Biochemist: The target is a cyclic nucleotide-binding protein from Desulfobacter, possibly a single domain of it: MDSSAACLSKSIIFSGLDARDVEALVPLFSRWVVVPGDVLAQAGHSAQFFFLLEEGTLLVAMEEGRAVVFNRPGDFAGLSMVSLNGTNTATITVLEKGAVWVVSCRDILDLTSHDTQVADTIMNGWQQFFAEKAPFCSNPA

The starting design is a 65-residue minibinder: NKKKLKELKKEYKKEEKMQKKAIKELKKLKKQNADEKEKKKVRREILRLFREAFEIMEEIQALLN

Backbone model:
Amino acid sequence: MDSSAACLSKSIIFSGLDARDVEALVPLFSRWVVVPGDVLAQAGHSAQFFFLLEEGTLLVAMEEGRAVVFNRPGDFAGLSMVSLNGTNTATITVLEKGAVWVVSCRDILDLTSHDTQVADTIMNGWQQFFAEKAPFCSNPA
Amino acid sequence: NKKKLKELKKEYKKEEKMQKKAIKELKKLKKQNADEKEKKKVRREILRLFREAFEIMEEIQALLN
Repeated sequence: MDSSAACLSKSIIFSGLDARDVEALVPLFSRWVVVPGDVLAQAGHSAQFFFLLEEGTLLVAMEEGRAVVFNRPGDFAGLSMVSLNGTNTATITVLEKGAVWVVSCRDILDLTSHDTQVADTIMNGWQQFFAEKAPFCSNPA
Repeated sequence: NKKKLKELKKEYKKEEKMQKKAIKELKKLKKQNADEKEKKKVRREILRLFREAFEIMEEIQALLN
């Protein structure tokens, strides 16, 4: 089994894809081995890639000292850069060694901009994630 | 900071409503067999809304840590 396919199936955003649609996405992803201190994206610089976490820990650092840690297999970092004019809004650094699956922002935008079943499934999965699975939707009062 | 968290949650809910509306518009365009340029424009708007919701979610997560 292709390890990118396994990682895609763990992603909340891509979990609605069937096996055929996953196989269509697999060729778009390249595997990068990452080590602590690697900078995957730098705020203010050209947004080029989205990252799907296979193993390790990523720090997503935003303005004013705000940061989020991604450490679950299937976490997808860099999504906030999709519709901006190509500029990263956060710096993504590696805290713990591992691997990420990398896809270009252009490929994701092209994939989701067409009238295809894959595009629809991804967009519905994204909407479902934001509506039902975001952390604050499950946060008790 | 509880005040900021409450404001971010409210903003996120507003973005969610806009997402649902844009997705409904895309479905309508597909039923009408609209041309690819019209559908592509709405898809880009949906992606923009997803980006904004993700940023808000990241800010909320940072406050909860």

How does it sit?

Structural biologist: All the structures and binding outcomes here come from computation, not measurement. The binder has two helices, and the second makes most of the contacts. Its Phe50 lies against target Met123, Trp126, Gln127 and Phe130, with binder Phe54 alongside. At one end, binder Arg43 pairs with target Asp115; at the other, binder Glu59 pairs with target Arg66.

Biochemist: Taking that as the parent sequence, what does F50M+Q61L do?

Structural biologist: It is predicted to be deleterious. Binder Phe50 loses its ring, and Gln61, which touches target Val68 and Pro135, loses its amide. The variant cannot be placed reliably, so its contacts are unknown, and neither substitution can be blamed alone.

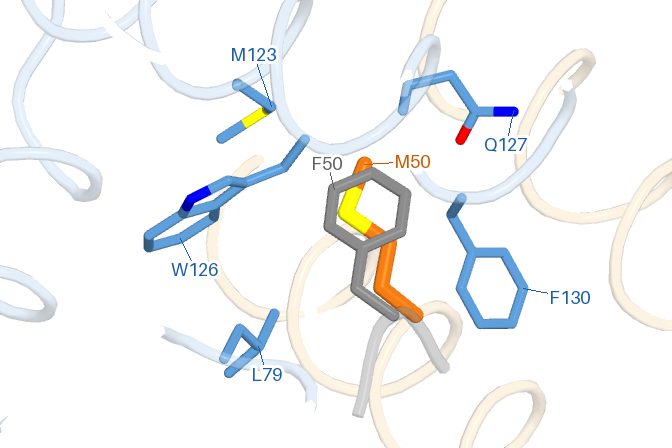
F50M beside target Met123, Trp126 and Phe130, with the old side chain gray, the new one orange and target residues blue. Here and below, any dashes link polar atoms that lie close in one sampled model; some don't hold up in repeat predictions, and the text doesn't count them.

Biochemist: What about R43M?

Structural biologist: Predicted binding is greatly reduced, with no dependable pose. Besides its salt bridge to target Asp115, binder Arg43 hydrogen-bonds to the backbone of target His114. Methionine can replace neither interaction, which probably explains the loss.

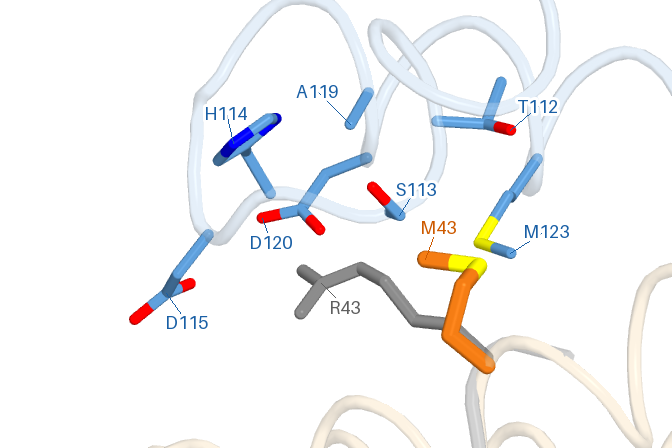
R43M with target His114, Asp115 and Asp120.

Biochemist: And R48Y?

Structural biologist: It is predicted to be beneficial, and this variant becomes the parent sequence. Neither side chain at this second-helix position steadily touches the target, and some packing elsewhere disappears, so the contacts do not explain the gain.

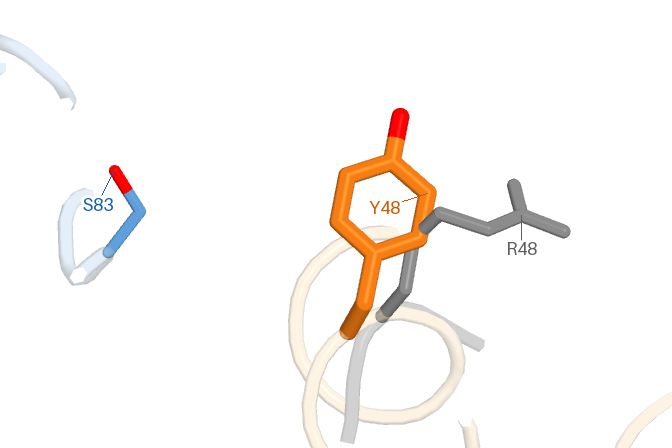
R48Y with target Ser83.

Biochemist: How does F50I+E59Q fare?

Structural biologist: It is far inferior by the score. In the parent sequence, binder Phe50 still lies against target Trp126 and Phe130, while binder Glu59 only grazes target Arg66. The variant has no reliable pose, and this pair alone cannot separate the effects.

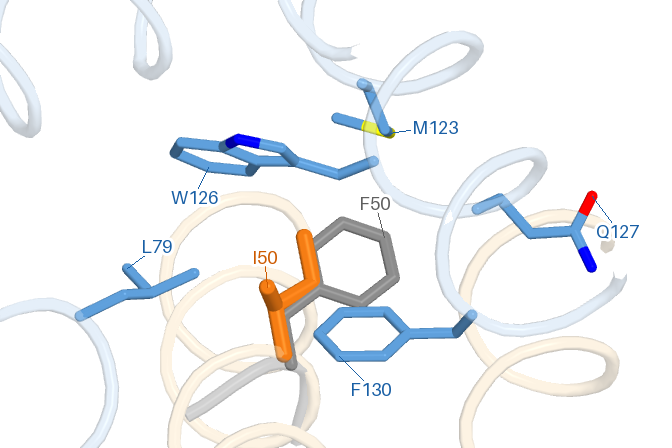
F50I with target Met123, Trp126 and Phe130.

Biochemist: What about K40F+I60V?

Structural biologist: The pair is predicted to be strongly deleterious. Binder Lys40 rests on target Ser113, and binder Ile60 on target Pro135, so opposite ends of the interface change together. Without a trustworthy pose, the cause stays unclear.

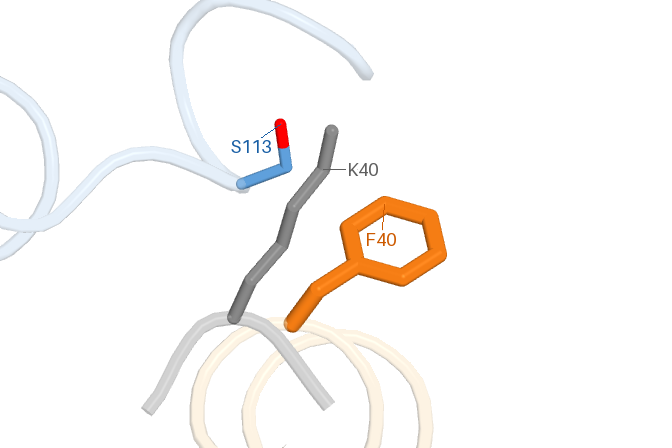
K40F with target Ser113.

Biochemist: What does F54D do?

Structural biologist: Predicted binding is reduced. Binder Phe54 sits among target Phe76, Leu79, Ser80, Phe129 and Phe130. Aspartate keeps the Leu79 and Phe130 contacts and hydrogen-bonds to the Ser80 backbone. In this parent sequence, that apparently does not repay the lost aromatic packing.

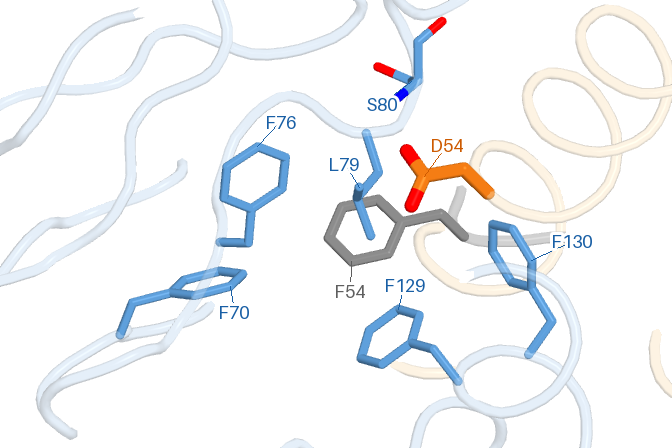
F54D with target Phe76, Leu79, Ser80 and Phe130.

Biochemist: And F50I alone?

Structural biologist: It is far inferior by the score, and no convincing pose emerges. Isoleucine is hydrophobic too, so the surface around target Trp126 and Phe130 seems to need the reach and flat face of a ring.

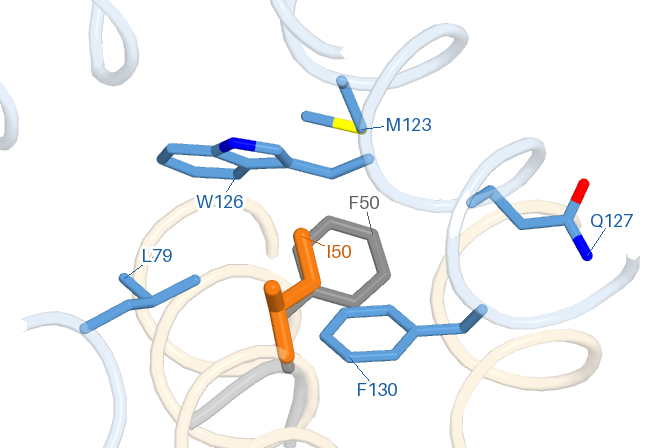
F50I with target Trp126, Gln127 and Phe130.

Biochemist: And E59Q alone?

Structural biologist: Predicted binding is again sharply reduced, leaving the pose uncertain. Glutamine keeps roughly the shape but removes the charge, so attraction to target Arg66 may matter. Still, the glutamate's marginal contact does not explain so large a loss.

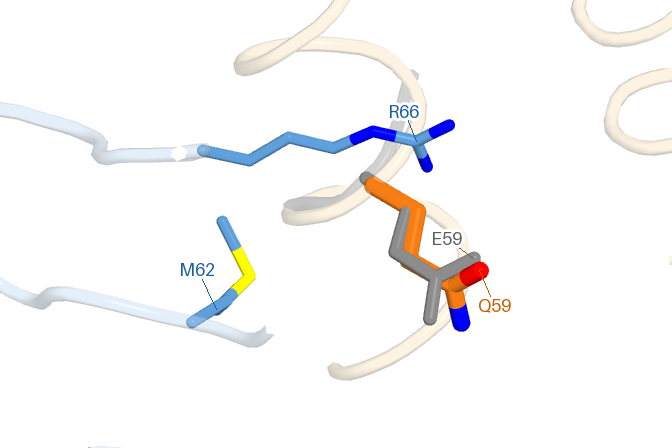
E59Q with target Met62 and Arg66.

Biochemist: What happens with R44F+A62F?

Structural biologist: It is predicted to be deleterious. Binder position 44 trades a glancing contact with target Leu109 for one with Leu84, and binder Phe62 loses alanine's contact with target Arg66. Neither ring finds a steady partner, and although some packing appears elsewhere, binder Arg43 loses its salt bridge to target Asp115.

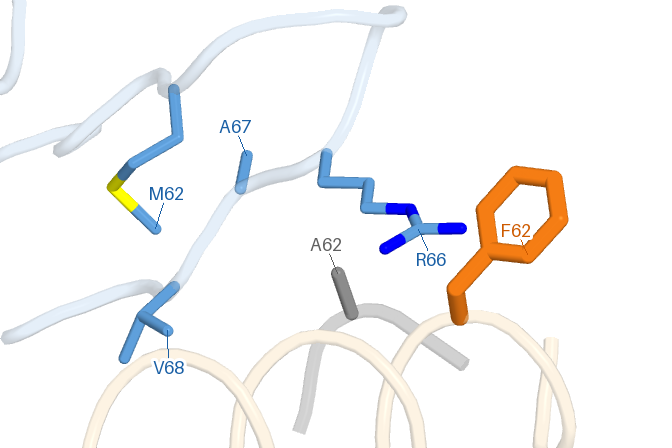
A62F with target Met62, Arg66 and Val68.

Biochemist: What about K2M?

Structural biologist: This variant is inferior by the score. Neither residue, at the start of the binder's first helix, steadily contacts the target. A few distant contacts shift, but they offer no clear explanation.

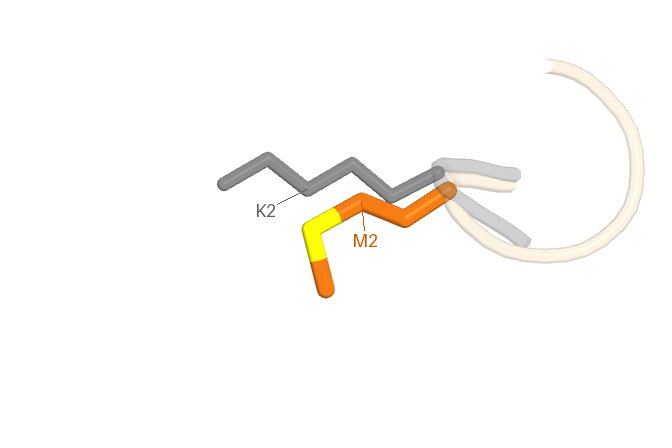
K2M, with no target residue near enough to draw.

Biochemist: And L64W?

Structural biologist: Predicted binding is reduced. Near the binder's C-terminus, Leu64 only brushes target Pro135, whereas tryptophan lies against target Ser138, Asn139 and Pro140. The added contact brings no predicted benefit, and the reason for the loss is unclear.

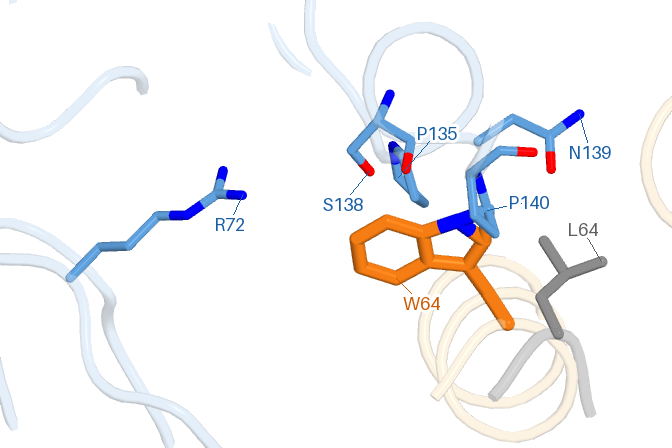
L64W with target Pro135, Ser138, Asn139 and Pro140.

Biochemist: How does E16I+R51H fare?

Structural biologist: Predicted binding is improved, and both substitutions enter the parent sequence. On the binder's first helix, Glu16 skims target Gln127 and Ala131, while isoleucine settles against Phe130 and Ala131, plausibly a better nonpolar match. Binder Arg51 hydrogen-bonds to the backbone of target Val82; histidine gives that up and nestles against target Ser80, Val82 and Ser83. Either change could supply the gain.

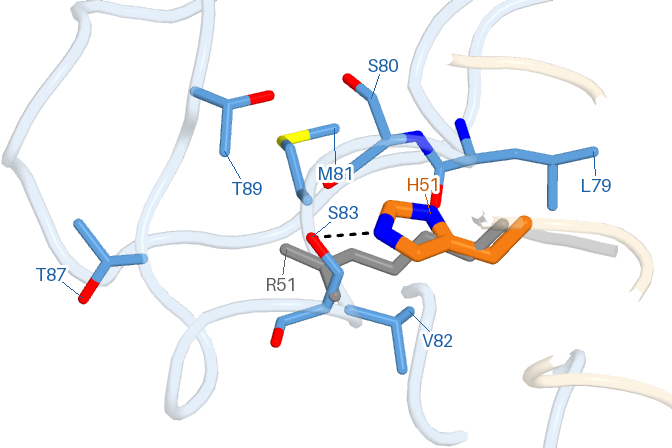
R51H with target Ser80, Val82 and Ser83.

Biochemist: What does E36R+R43Q do?

Structural biologist: It is predicted to be deleterious. Replacing binder Glu36 removes a like charge near target Asp115, though the arginine finds no partner. Binder Gln43 hydrogen-bonds to the backbones of target Thr112 and Ser113, but lacks arginine's salt bridges to Asp115 and Asp120. Together with R43M, this suggests that binder position 43 needs its positive charge.

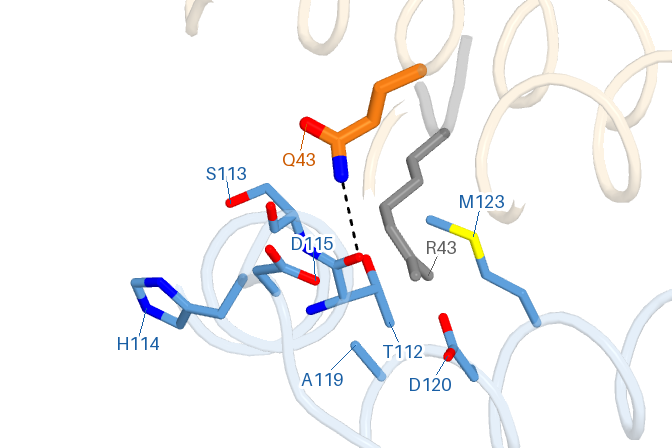
R43Q with target Thr112, Ser113, Asp115 and Asp120.

Biochemist: And I46V+L64I?

Structural biologist: The pair is inferior by the score. Binder position 46 touches target Met123 either way, and binder position 64 has no steady contact before or after. Binder Arg43 loses its salt bridge to target Asp120, which may contribute.

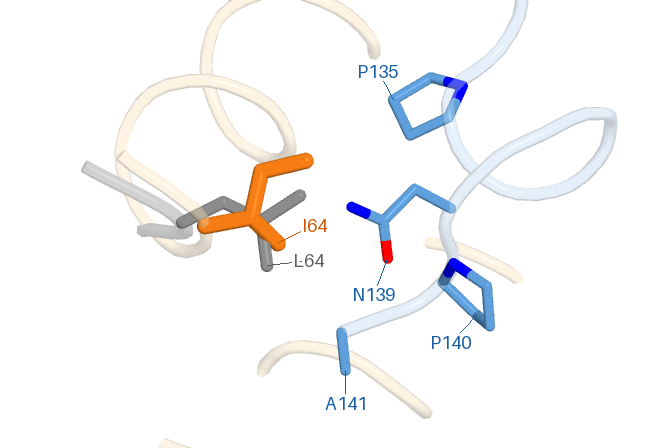
L64I with target Pro135, Asn139 and Pro140.

Biochemist: What about K4E+E58L?

Structural biologist: Predicted binding is greatly improved, making this the parent sequence. Binder Lys4 puts a positive charge near target Arg66, and glutamate turns that repulsion into a salt bridge. Binder Glu58 touches target Met62, whereas leucine also reaches Val68 and Phe70, a nonpolar strand surface likely to suit it better. Binder Phe54 also gains contact with target Phe70 and Ala77. The credit belongs to the pair.

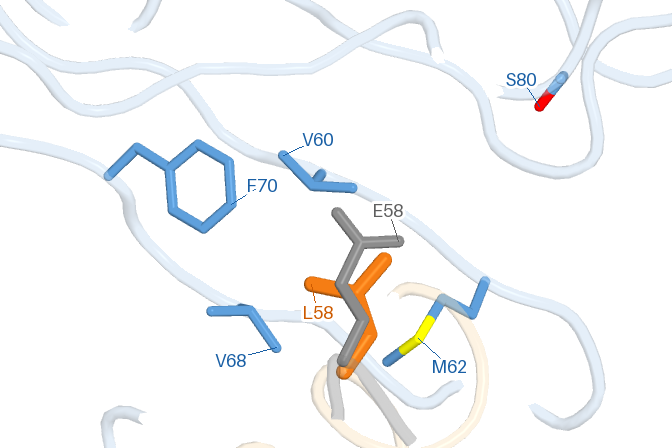
E58L with target Met62, Val68 and Phe70.

Biochemist: What happens with K13M+F54D?

Structural biologist: It is predicted to be neutral, so the parent sequence stays. Binder position 13 makes no steady contact either way. Binder Asp54 again trades packing, here on target Phe70, Phe76 and Ala77, for a hydrogen bond to the Ser80 backbone. Perhaps binder Leu58 now makes the ring less necessary, although K13M could also be compensating.

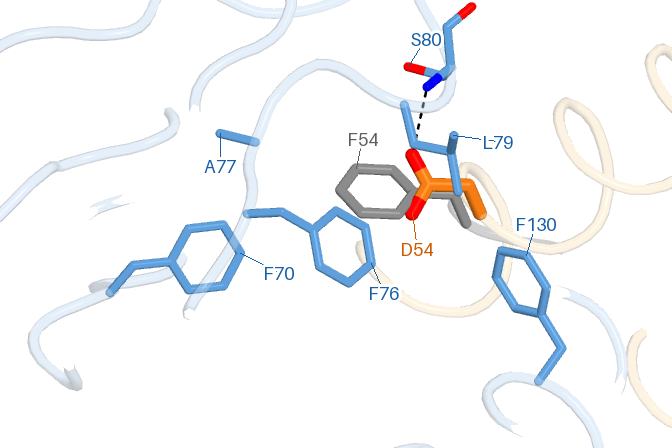
F54D with target Phe70, Phe76, Ala77 and Ser80.

Biochemist: And M18Q+I23A?

Structural biologist: Predicted binding is essentially unchanged, and neither substitution is kept. Binder position 18 has no steady target contact, while shortening binder Ile23 leaves only a faint touch on target Gln127. Binder Lys20 loses that partner too, suggesting these contacts contribute little.

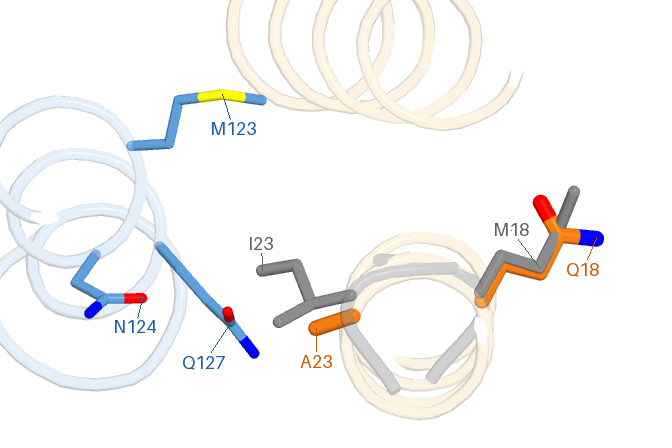
I23A and M18Q with target Met123, Asn124 and Gln127.

Biochemist: What does L63W do?

Structural biologist: It is predicted to be neutral and is not carried forward. Binder Leu63 grazes target Arg66, and tryptophan has no steady partner. Elsewhere, binder Glu4 loses its salt bridge while new packing appears on target Val60 and Met62, possibly offsetting it.

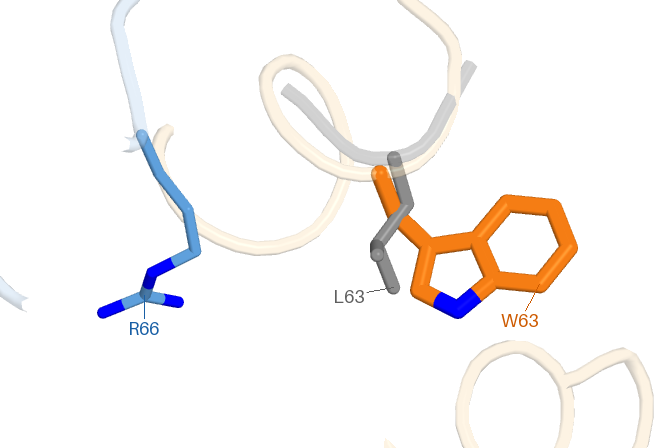
L63W with target Arg66.

Biochemist: And H51Y?

Structural biologist: It is about level by the score, so the parent sequence keeps histidine. Both rings lie against target Leu79, Ser80, Val82 and Ser83, suggesting this site accepts either.

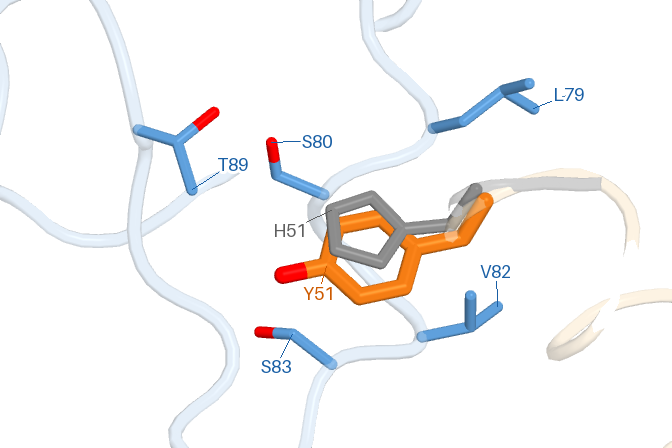
H51Y with target Leu79, Ser80, Val82 and Ser83.

Biochemist: Which design is best overall?

Structural biologist: The one carrying K4E+E16I+R48Y+R51H+E58L is far superior to the start by the score, and its interface is predicted with confidence. Its sequence is: NKKELKELKKEYKKEIKMQKKAIKELKKLKKQNADEKEKKKVRREILYLFHEAFEIMLEIQALLN

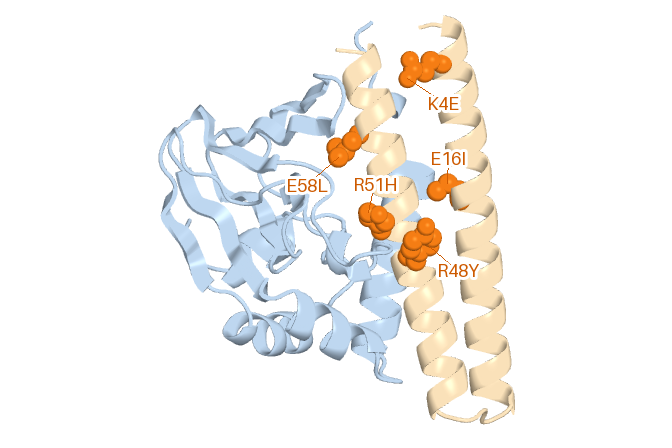
The final complex, with the target pale blue, the binder pale orange and side chains that differ from the start as orange spheres.

Biochemist: So what does this target want from a binder?

Structural biologist: The predictions favor a hydrophobic center with complementary charges at each end. At the center, they favor the ring of binder Phe50 against target Met123, Trp126 and Phe130. Binder Leu58 extends the nonpolar surface onto target Met62, Val68 and Phe70, and binder Ile16 onto target Phe130 and Ala131, though each arrives with another substitution. Binder position 51 accepts histidine or tyrosine, and phenylalanine is the safer choice at 54, where its importance seems to depend on context.

At the ends, they favor a positive binder Arg43 facing target Asp115 and Asp120, and acidic binder residues near target Arg66: Glu59 and, less certainly, Glu4. Binder Tyr48 is also favored, without an evident contact.

They disfavor removing the charge at binder position 43 or 59 and replacing the ring at 50 with an aliphatic side chain. Variants with large aromatics at binder positions 62 to 64 bring no predicted gain, even when they touch more of the target.